The target is TsaE, a tRNA threonylcarbamoyladenosine biosynthesis protein from Alphaproteobacteria: MGELIKSIGLSHDGETRALGARLAKVLRPGDCLALRGDLGAGKTSLARGLIQSVMGADVEVPSPTFTLVQRYQPDPAIWPDIGEILHFDLYRLEAPDEVWELGWEELDETISLVEWPDKAGDLLPPMRLDIDITFIGDHRRAHLSAVPRSNWKSRLHDV

The starting design was a helical minibinder of 94 residues: NLLNLLKKIMRERGAYRELYRAYLKGSKKDDVEVDKEKMEKHAKKLANEVIKKVDKIEGLTKEEKKELKKEVKKRMKKVEKMIIRKVEARRARR

This is the structural model for those sequences.
């Protein structure tokens, strides 16, 4: 996909959620996170940690398996620069062009978290951050990568 | 309310999906270089179809209709640019 920027060990679910929370601090409108990994790898846990860090711990963040997209608006008095967050789960997507019915045209002005991103095919943004979560024994490891011409490498410095 | 109504009209017309499908047909047959002008023409045609529906909405002021028409054009151009970007990224990877 792109150049590996970081590899982060994840010993338990709490660390996966904490990684999401750290990512929220560097995200800007227009950013797309492509979340890859097998079923149960932690894609939704990362998205939950991210969204709860700006929405509050009491907000439920399930994967949107039926609706394919769920929208979250952090309080702009607290988070004036983050904007709307769109959480996609494309597992049930039947054709890539169906993303246009989910608000895909808003990706350049929102933060998007995309589970099962390969279902979007060529419509996946090229300047995205790819996060691959893999099993290593009883642990998980997140591999963060992006195309070299992106600014993700500098933005992820303290993540 | 007005933006939600516009989103519904755009989705019911399938404007974005139809523009994307026109791109797919064009790129399969020829080098993508020529498709940019064709894409612009298709985007204008689809935008004008949605604009006609906006003109028919009862209960809106002329200024409200004007703003919605601007929004239709803005959204269609944005999607057109997103589709064209994929072509340019593909060429850069050659």
């Amino acid at each position: 996909m792109g150049e590996l920027i970081k590899s982060i060990g994840l010993s338990h679910d709490g660390e996966t959620r904490a990684l999401g929370a750290r990512l929220a601090k560097v995200l800007r409108p227009g950013d797309c996170l492509a979340l890859r990994g097998d079923l149960g790898a932690g894609k939704t846990s990362l998205a939950r940690g991210l969204i709860q860090s700006v929405m509050g711990a009491d907000v439920e963040v399930p994967s949107p398996t039926f609706t394919l997209v769920q929208r979250y608006q952090p309080d702009p008095a607290i988070w004036p620069d983050i904007g709307e967050i769109l959480h996609f789960d494309l597992y049930r997507l039947e054709a890539p062009d169906e993303v246009w019915e989910l608000g895909w045209e808003e990706l350049d002005e929102t933060i998007s978290l995309v589970e099962w991103p390969d279902k979007a095919g060529d419509l996946l943004p090229p300047m995205r951050l790819d996060i691959d979560i893999t099993f290593i024994g009883d642990h998980r490891r997140a591999h963060l990568s992006a195309v070299p011409r992106s600014n993700w490498k500098s933005r992820l410095h303290d993540v | 309310n007005l933006l939600n109504l516009l989103k519904k009209i755009m989705r019911e017309r399938g404007a974005y999906r139809e523009l994307y499908r026109a791109y797919l047909k064009g790129s399969k047959k020829d080098d993508v270089e020529v498709d940019k002008e064709k894409m612009e023409k298709h985007a204008k045609k689809l935008a004008n179809e949605v604009i006609k529906k906006v003109d028919k909405i009862e209960g809106l002021t002329k200024e409200e209709k004007k703003e919605l028409k601007k929004e239709v054009k803005k959204r269609m151009k944005k999607v057109e640019k997103m589709i064209i970007r994929k072509v340019e990224a593909r060429r850069a990877r050659r």

The site is a mostly helical stretch of the target from D97 to E109, together with the loop around D122 to P126 and the strand residue R71. It mixes acidic side chains, such as D97, E101, E105 and D108, with hydrophobic ones, such as W100, W104, L107 and L123.

Every structure and outcome here is a computer prediction, and none was measured. Each trial made a change to the best design so far, called the template, and was compared with it.

## Trial 1: K86L

The first change replaced K86, in the binder's fourth helix, with leucine. The model could not place the starting design on the target with confidence, so the lysine had no reliable contacts to describe.

The variant was predicted to bind far more tightly, and it became the template. L86 rested against the target's L123. Leucine can bury itself against another hydrophobic residue without the cost of stripping water from a charge, which probably gave the helix an anchor.

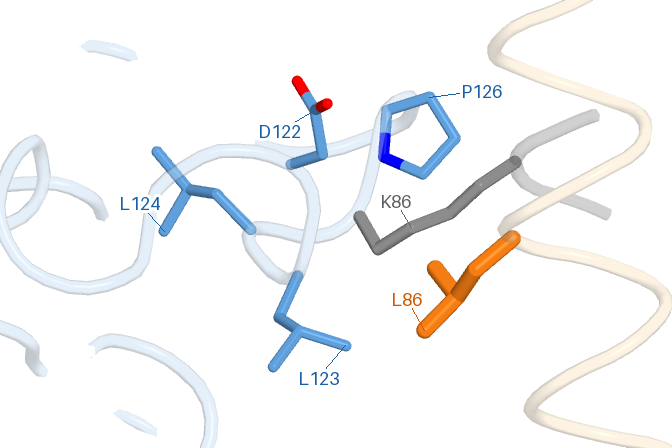
K86L beside target residues D122, L123, L124 and P126, with the old side chain in gray, the new one in orange and the target's residues in blue. These views use one predicted model apiece and draw its polar contacts as dashes; the text follows the consensus of the predictions, so the two can differ.

## Trial 2: R90A

One turn along the same helix, R90 lay against the target's D122 and formed a salt bridge with it. R90A cut that side chain back to a methyl group.

The change came out ahead in the prediction and was carried forward. A90 still touched D122, while the binder's R94 took over the salt bridge and its R93 moved near the like-charged R128 of the target. A small residue may let the helix sit more comfortably against this loop.

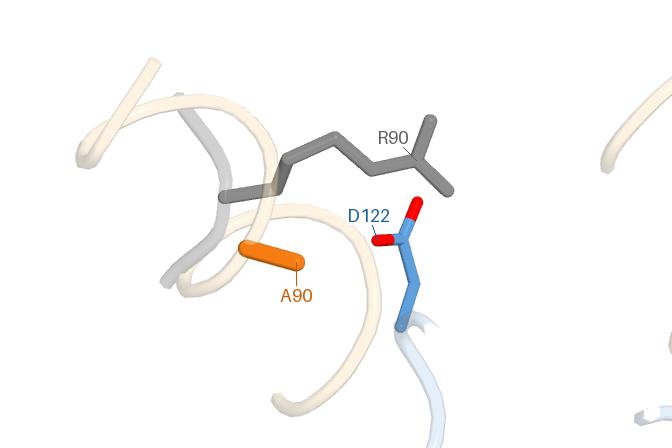
R90A next to the target's D122.

## Trial 3: E49K

E49K reversed a charge in the binder's third helix, where the glutamate had no lasting contact with the target.

Predicted binding was essentially unchanged, and the template stayed as it was. K49 made no regular contact either. Adding positive charge away from the interface apparently did little, even with so acidic a site.

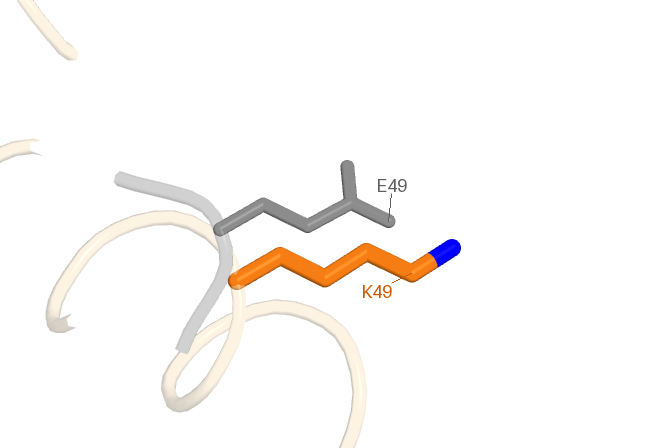
E49K, with no target residue near enough to be drawn.

## Trial 4: R85E

R85, in the fourth helix, formed a salt bridge with the target's D108. R85E put a negative charge in its place.

The variant came out level with the template in the prediction and was not kept. E85 did not engage the target, and the binder's M82 lost touch with W104. However, the binder's R75 paired with E109, and its K78 reached D108 and the backbone of E105. These basic neighbors may have made up for the lost bridge.

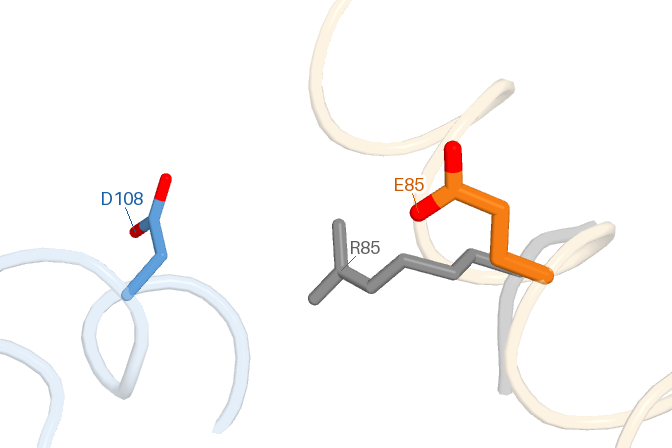
R85E and the target's D108.

## Trial 5: V79N

V79N exchanged a small hydrophobic residue in the fourth helix for a polar one. The valine had leaned on the target's E105.

The prediction hardly moved, so the valine stayed. N79 only grazed the target's W100 and E105, and the binder's M82 again slipped off W104. The valine's contact seems to have contributed little.

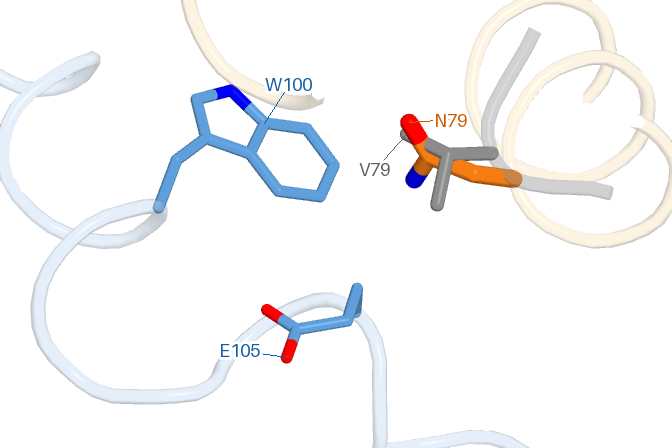
V79N near the target's W100 and E105.

## Trial 6: M82K

M82, also in the fourth helix, nestled against the target's W100, W104 and E105. M82K substituted a side chain of similar length with a charged tip.

This design was expected to be a much weaker binder and was dropped. K82 left both tryptophans, hydrogen bonding to the backbone of E105 and lying against D108. The new polar contact was probably a poor trade for methionine's cover of the hydrophobic surface.

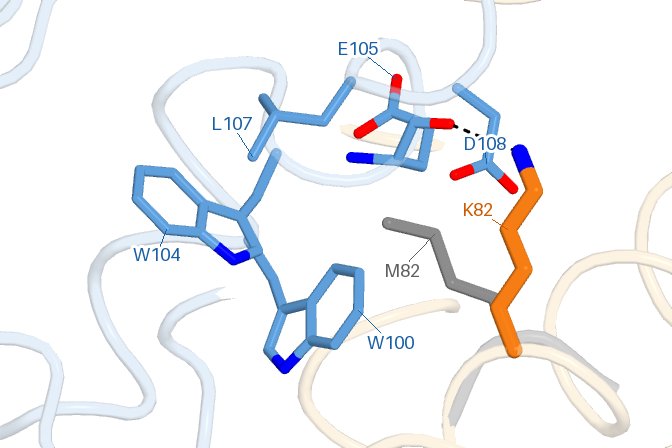
M82K among target residues W100, W104, E105, L107 and D108.

## Trial 7: R17N

In the binder's second helix, R17 stretched across the target's D97, E98, W100 and E101, forming salt bridges with D97 and E101. R17N made it shorter and neutral.

The variant was predicted to bind more weakly, and R17 was retained. N17 managed only a hydrogen bond to the backbone of D97. Asparagine likely lacked both the charge to pair with the acids and the reach to lie along the tryptophan.

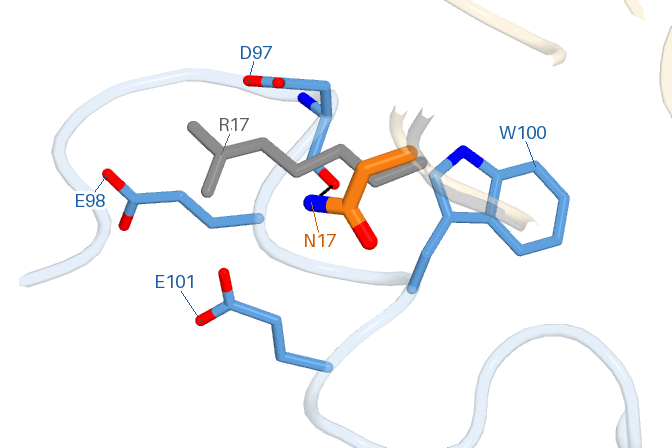
R17N facing the target's D97, E98, W100 and E101.

## Trial 8: A90L

A90L put a larger hydrophobic residue where the binder's alanine touched the target's D122.

It fell far behind in the prediction, leaving the template unchanged. L90 still met D122, but contacts shifted further up the helix. The binder's M82 moved from W104 toward D108, R85 lost its bridge to D108, and R75 and K78 paired with E109 and D108. As alanine had also done better than arginine, bulk here may push the helix out of position, and leucine offers nothing to an aspartate's charge.

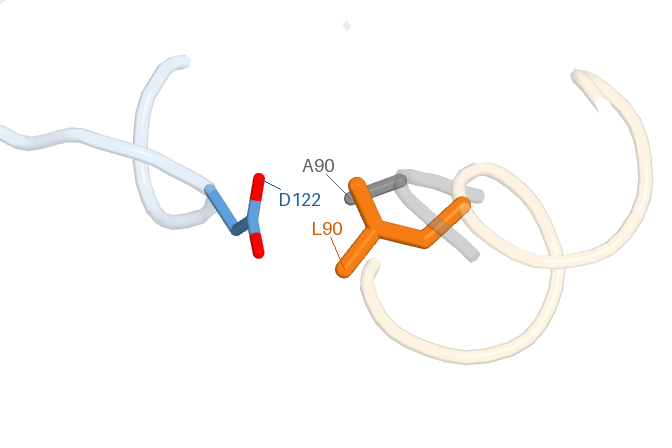
A90L against the target's D122.

## Trial 9: Y16A

Y16, in the second helix, pressed on the target's W100 and E105. Y16A removed its aromatic ring.

The result was expected to be a stronger binder and became the new template. A16 touched the same residues, and the binder's M82 now reached the target's L107. Its K7 switched from E106 to E109, R75 also paired with E109, R11 lost a bridge to E105, and R17 stopped resting on D97. The ring may have been crowding the interface, though so many shifts make the cause hard to isolate.

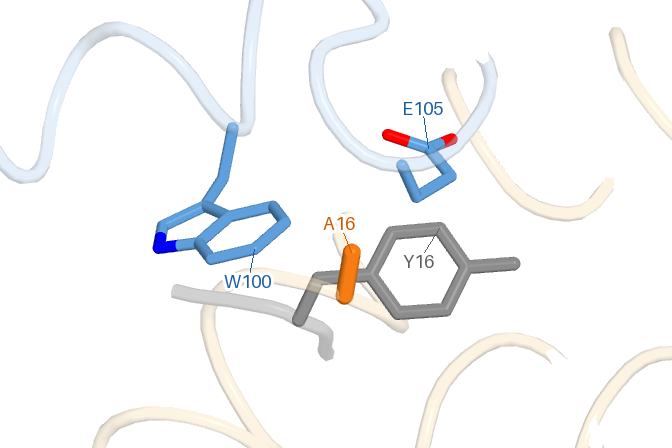
Y16A beside the target's W100 and E105.

## Trial 10: L86M

The binder's L86 now sat against both W100 and L123 of the target. L86M kept the position hydrophobic but made it longer and more flexible.

Methionine came out behind in the prediction and was not adopted. M86 kept those partners and added W104, while the binder's R93 hydrogen bonded to the backbone of D122. The contacts do not explain the decline, though leucine's branched shape may simply fit better.

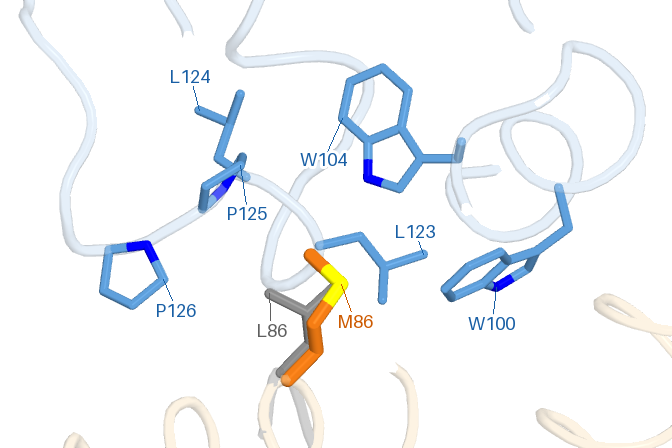
L86M with target residues W100, W104, L123, L124, P125 and P126.

## Trial 11: R11Y

R11, in the binder's first helix, formed a salt bridge with the target's E106 while lying close to the like-charged R71. R11Y replaced it with a neutral aromatic residue.

The design was predicted to bind more weakly and was set aside. Y11 lay against E101 instead. The binder's K7 moved from E109 to E106, near R71, while A16 lost E105 and R17 traded its packing on W100 for D97. Arginine may have been holding the first two helices in a favorable position.

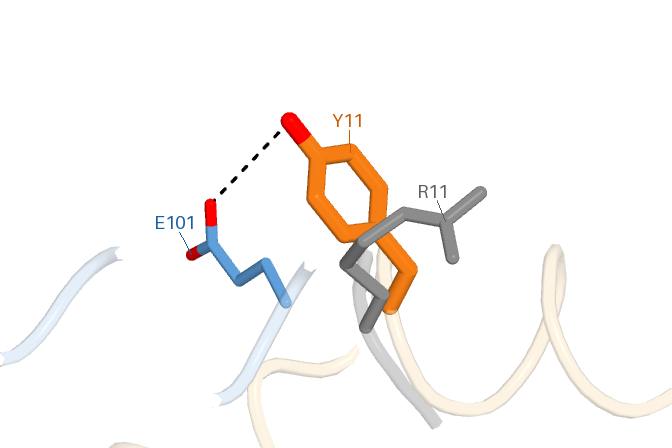
R11Y near the target's E101, with the old binder overlaid on the new pose.

## Trial 12: R21E

R21, a turn beyond R17 in the second helix, formed a salt bridge with the target's D97. R21E reversed its charge.

The prediction was about the same, and the template was kept. E21 sat near D97 despite their like charges, and the binder's R17 no longer rested on E101. This bridge was probably dispensable, perhaps because R17 also paired with D97.

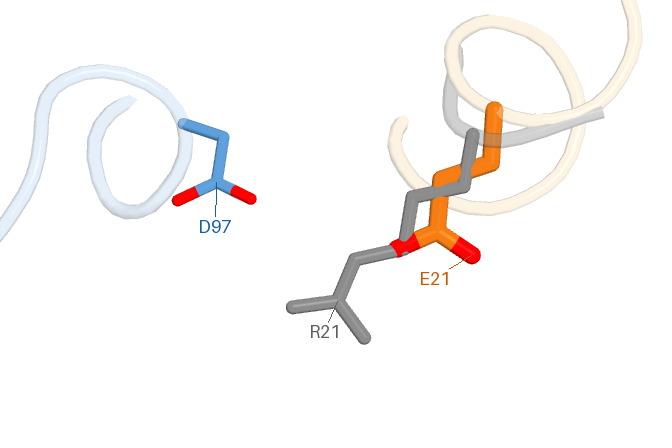
R21E and the target's D97.

## Trial 13: R11K

R11K kept the positive charge at the binder position that paired with the target's E106 and neighbored R71.

Predicted binding was far weaker, so arginine remained. Like tyrosine, K11 settled against E101. The binder's K7 again left E109 for E106, near R71, and A16 lost E105, although M82 gained W100. Charge alone was apparently not enough, and the bridge to E106 may need arginine's longer reach and broad, flat tip.

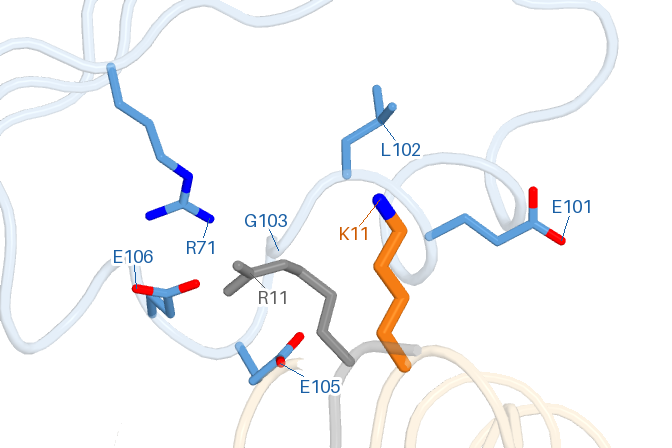
R11K among target residues R71, E101, L102, G103, E105 and E106.

## Trial 14: L86E

L86E placed an acid where the binder's leucine contacted the target's W100 and L123.

The variant was expected to be a much weaker binder and was discarded. E86 only brushed the target loop from D122 to P126, and the binder's M82 lost L107. Lysine had also fared poorly here, suggesting that this hydrophobic spot resists a charge of either sign.

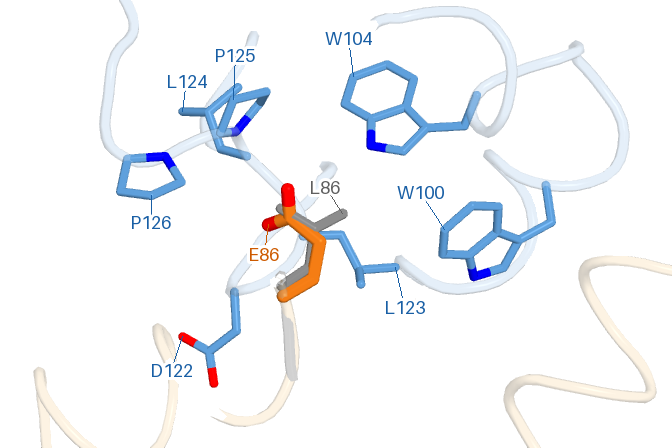
L86E with target residues W100, W104, D122, L123, L124, P125 and P126.

## Trial 15: M82K

M82K was tried again, this time in the template containing Y16A, where the methionine touched the target's W104, E105 and L107.

It came out behind in the prediction, though less sharply than before, and was not kept. K82 contacted E105, hydrogen bonded to its backbone and formed salt bridges with D108 and E109. The binder's R93 reached the backbone of D122, but its L86 came off L123. The bridges may have softened the loss, but they did not appear to replace the hydrophobic packing.

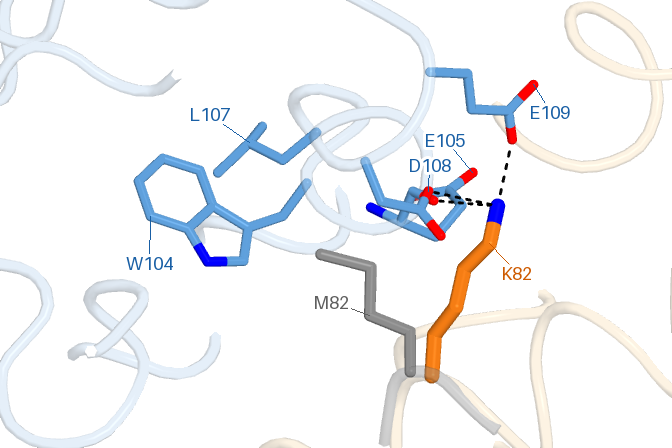
M82K beside target residues W104, E105, L107, D108 and E109.

## Trial 16: R11E

R11E reversed the charge of the binder's arginine, which bridged to the target's E106 and lay near R71.

The design was predicted to bind much more weakly, and the template stood. E11 made only glancing contact with E101. The binder's K7 and R75 both lost E109, with K7 moving near R71 and R75 pairing with E105, while A16 lost E105 and R17 settled on D97. Any attraction to R71 was probably outweighed by the surrounding acids and the loss of arginine's bridge.

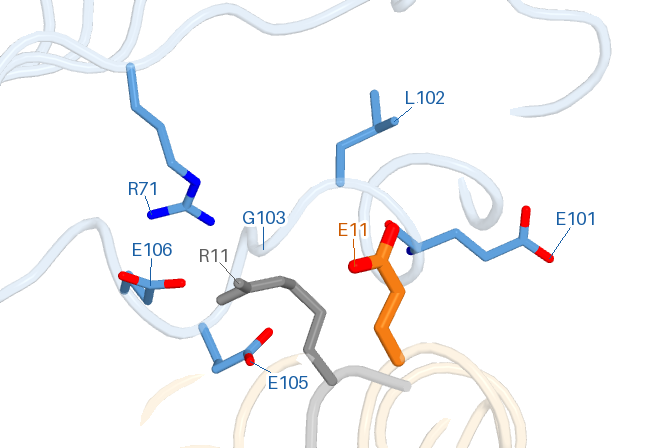
R11E among target residues R71, E101, L102, G103, E105 and E106.

## What this target wants

The best design carried K86L, R90A and Y16A: NLLNLLKKIMRERGAARELYRAYLKGSKKDDVEVDKEKMEKHAKKLANEVIKKVDKIEGLTKEEKKELKKEVKKRMKKVEKMIIRLVEAARARR

It was predicted to bind far more tightly than the starting design, with a confidently modelled interface.

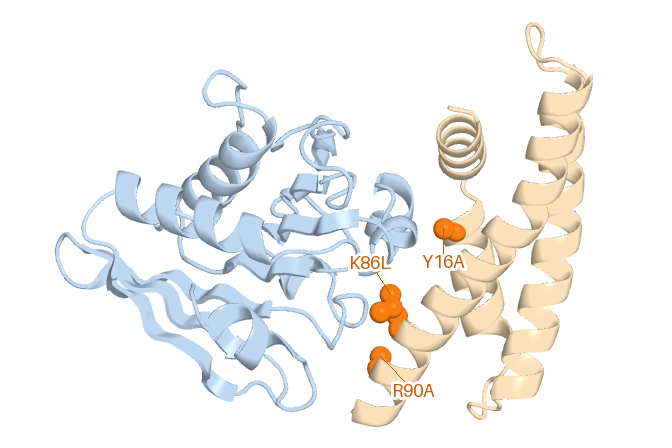
The final complex, with the target in pale blue, the binder in pale orange and the side chains that differ from the start as orange spheres.

The predictions favor a hydrophobic center on the binder's fourth helix, with leucine at 86 against the target's W100 and L123, and methionine at 82 against W104 and L107. Around it, they favor arginine at binder position 17 for the target's D97 and E101, and arginine specifically at 11 for E106. At binder positions 16 and 90, alanine was preferred to the larger residues tried.

Binder positions 21, 49, 79 and 85 each tolerated the change made there, so not every modelled contact mattered. The binder's Y20 and I83 also met the hydrophobic patch, and its K7, R75, R93 and R94 formed salt bridges, but none of these was tested.

The predictions argue against a charge at 86, lysine at 82, bulk at 16 or 90, and giving up the arginines at 11 and 17. Although the site is acidic, they reward positive charge only in particular places, around a center that stays hydrophobic.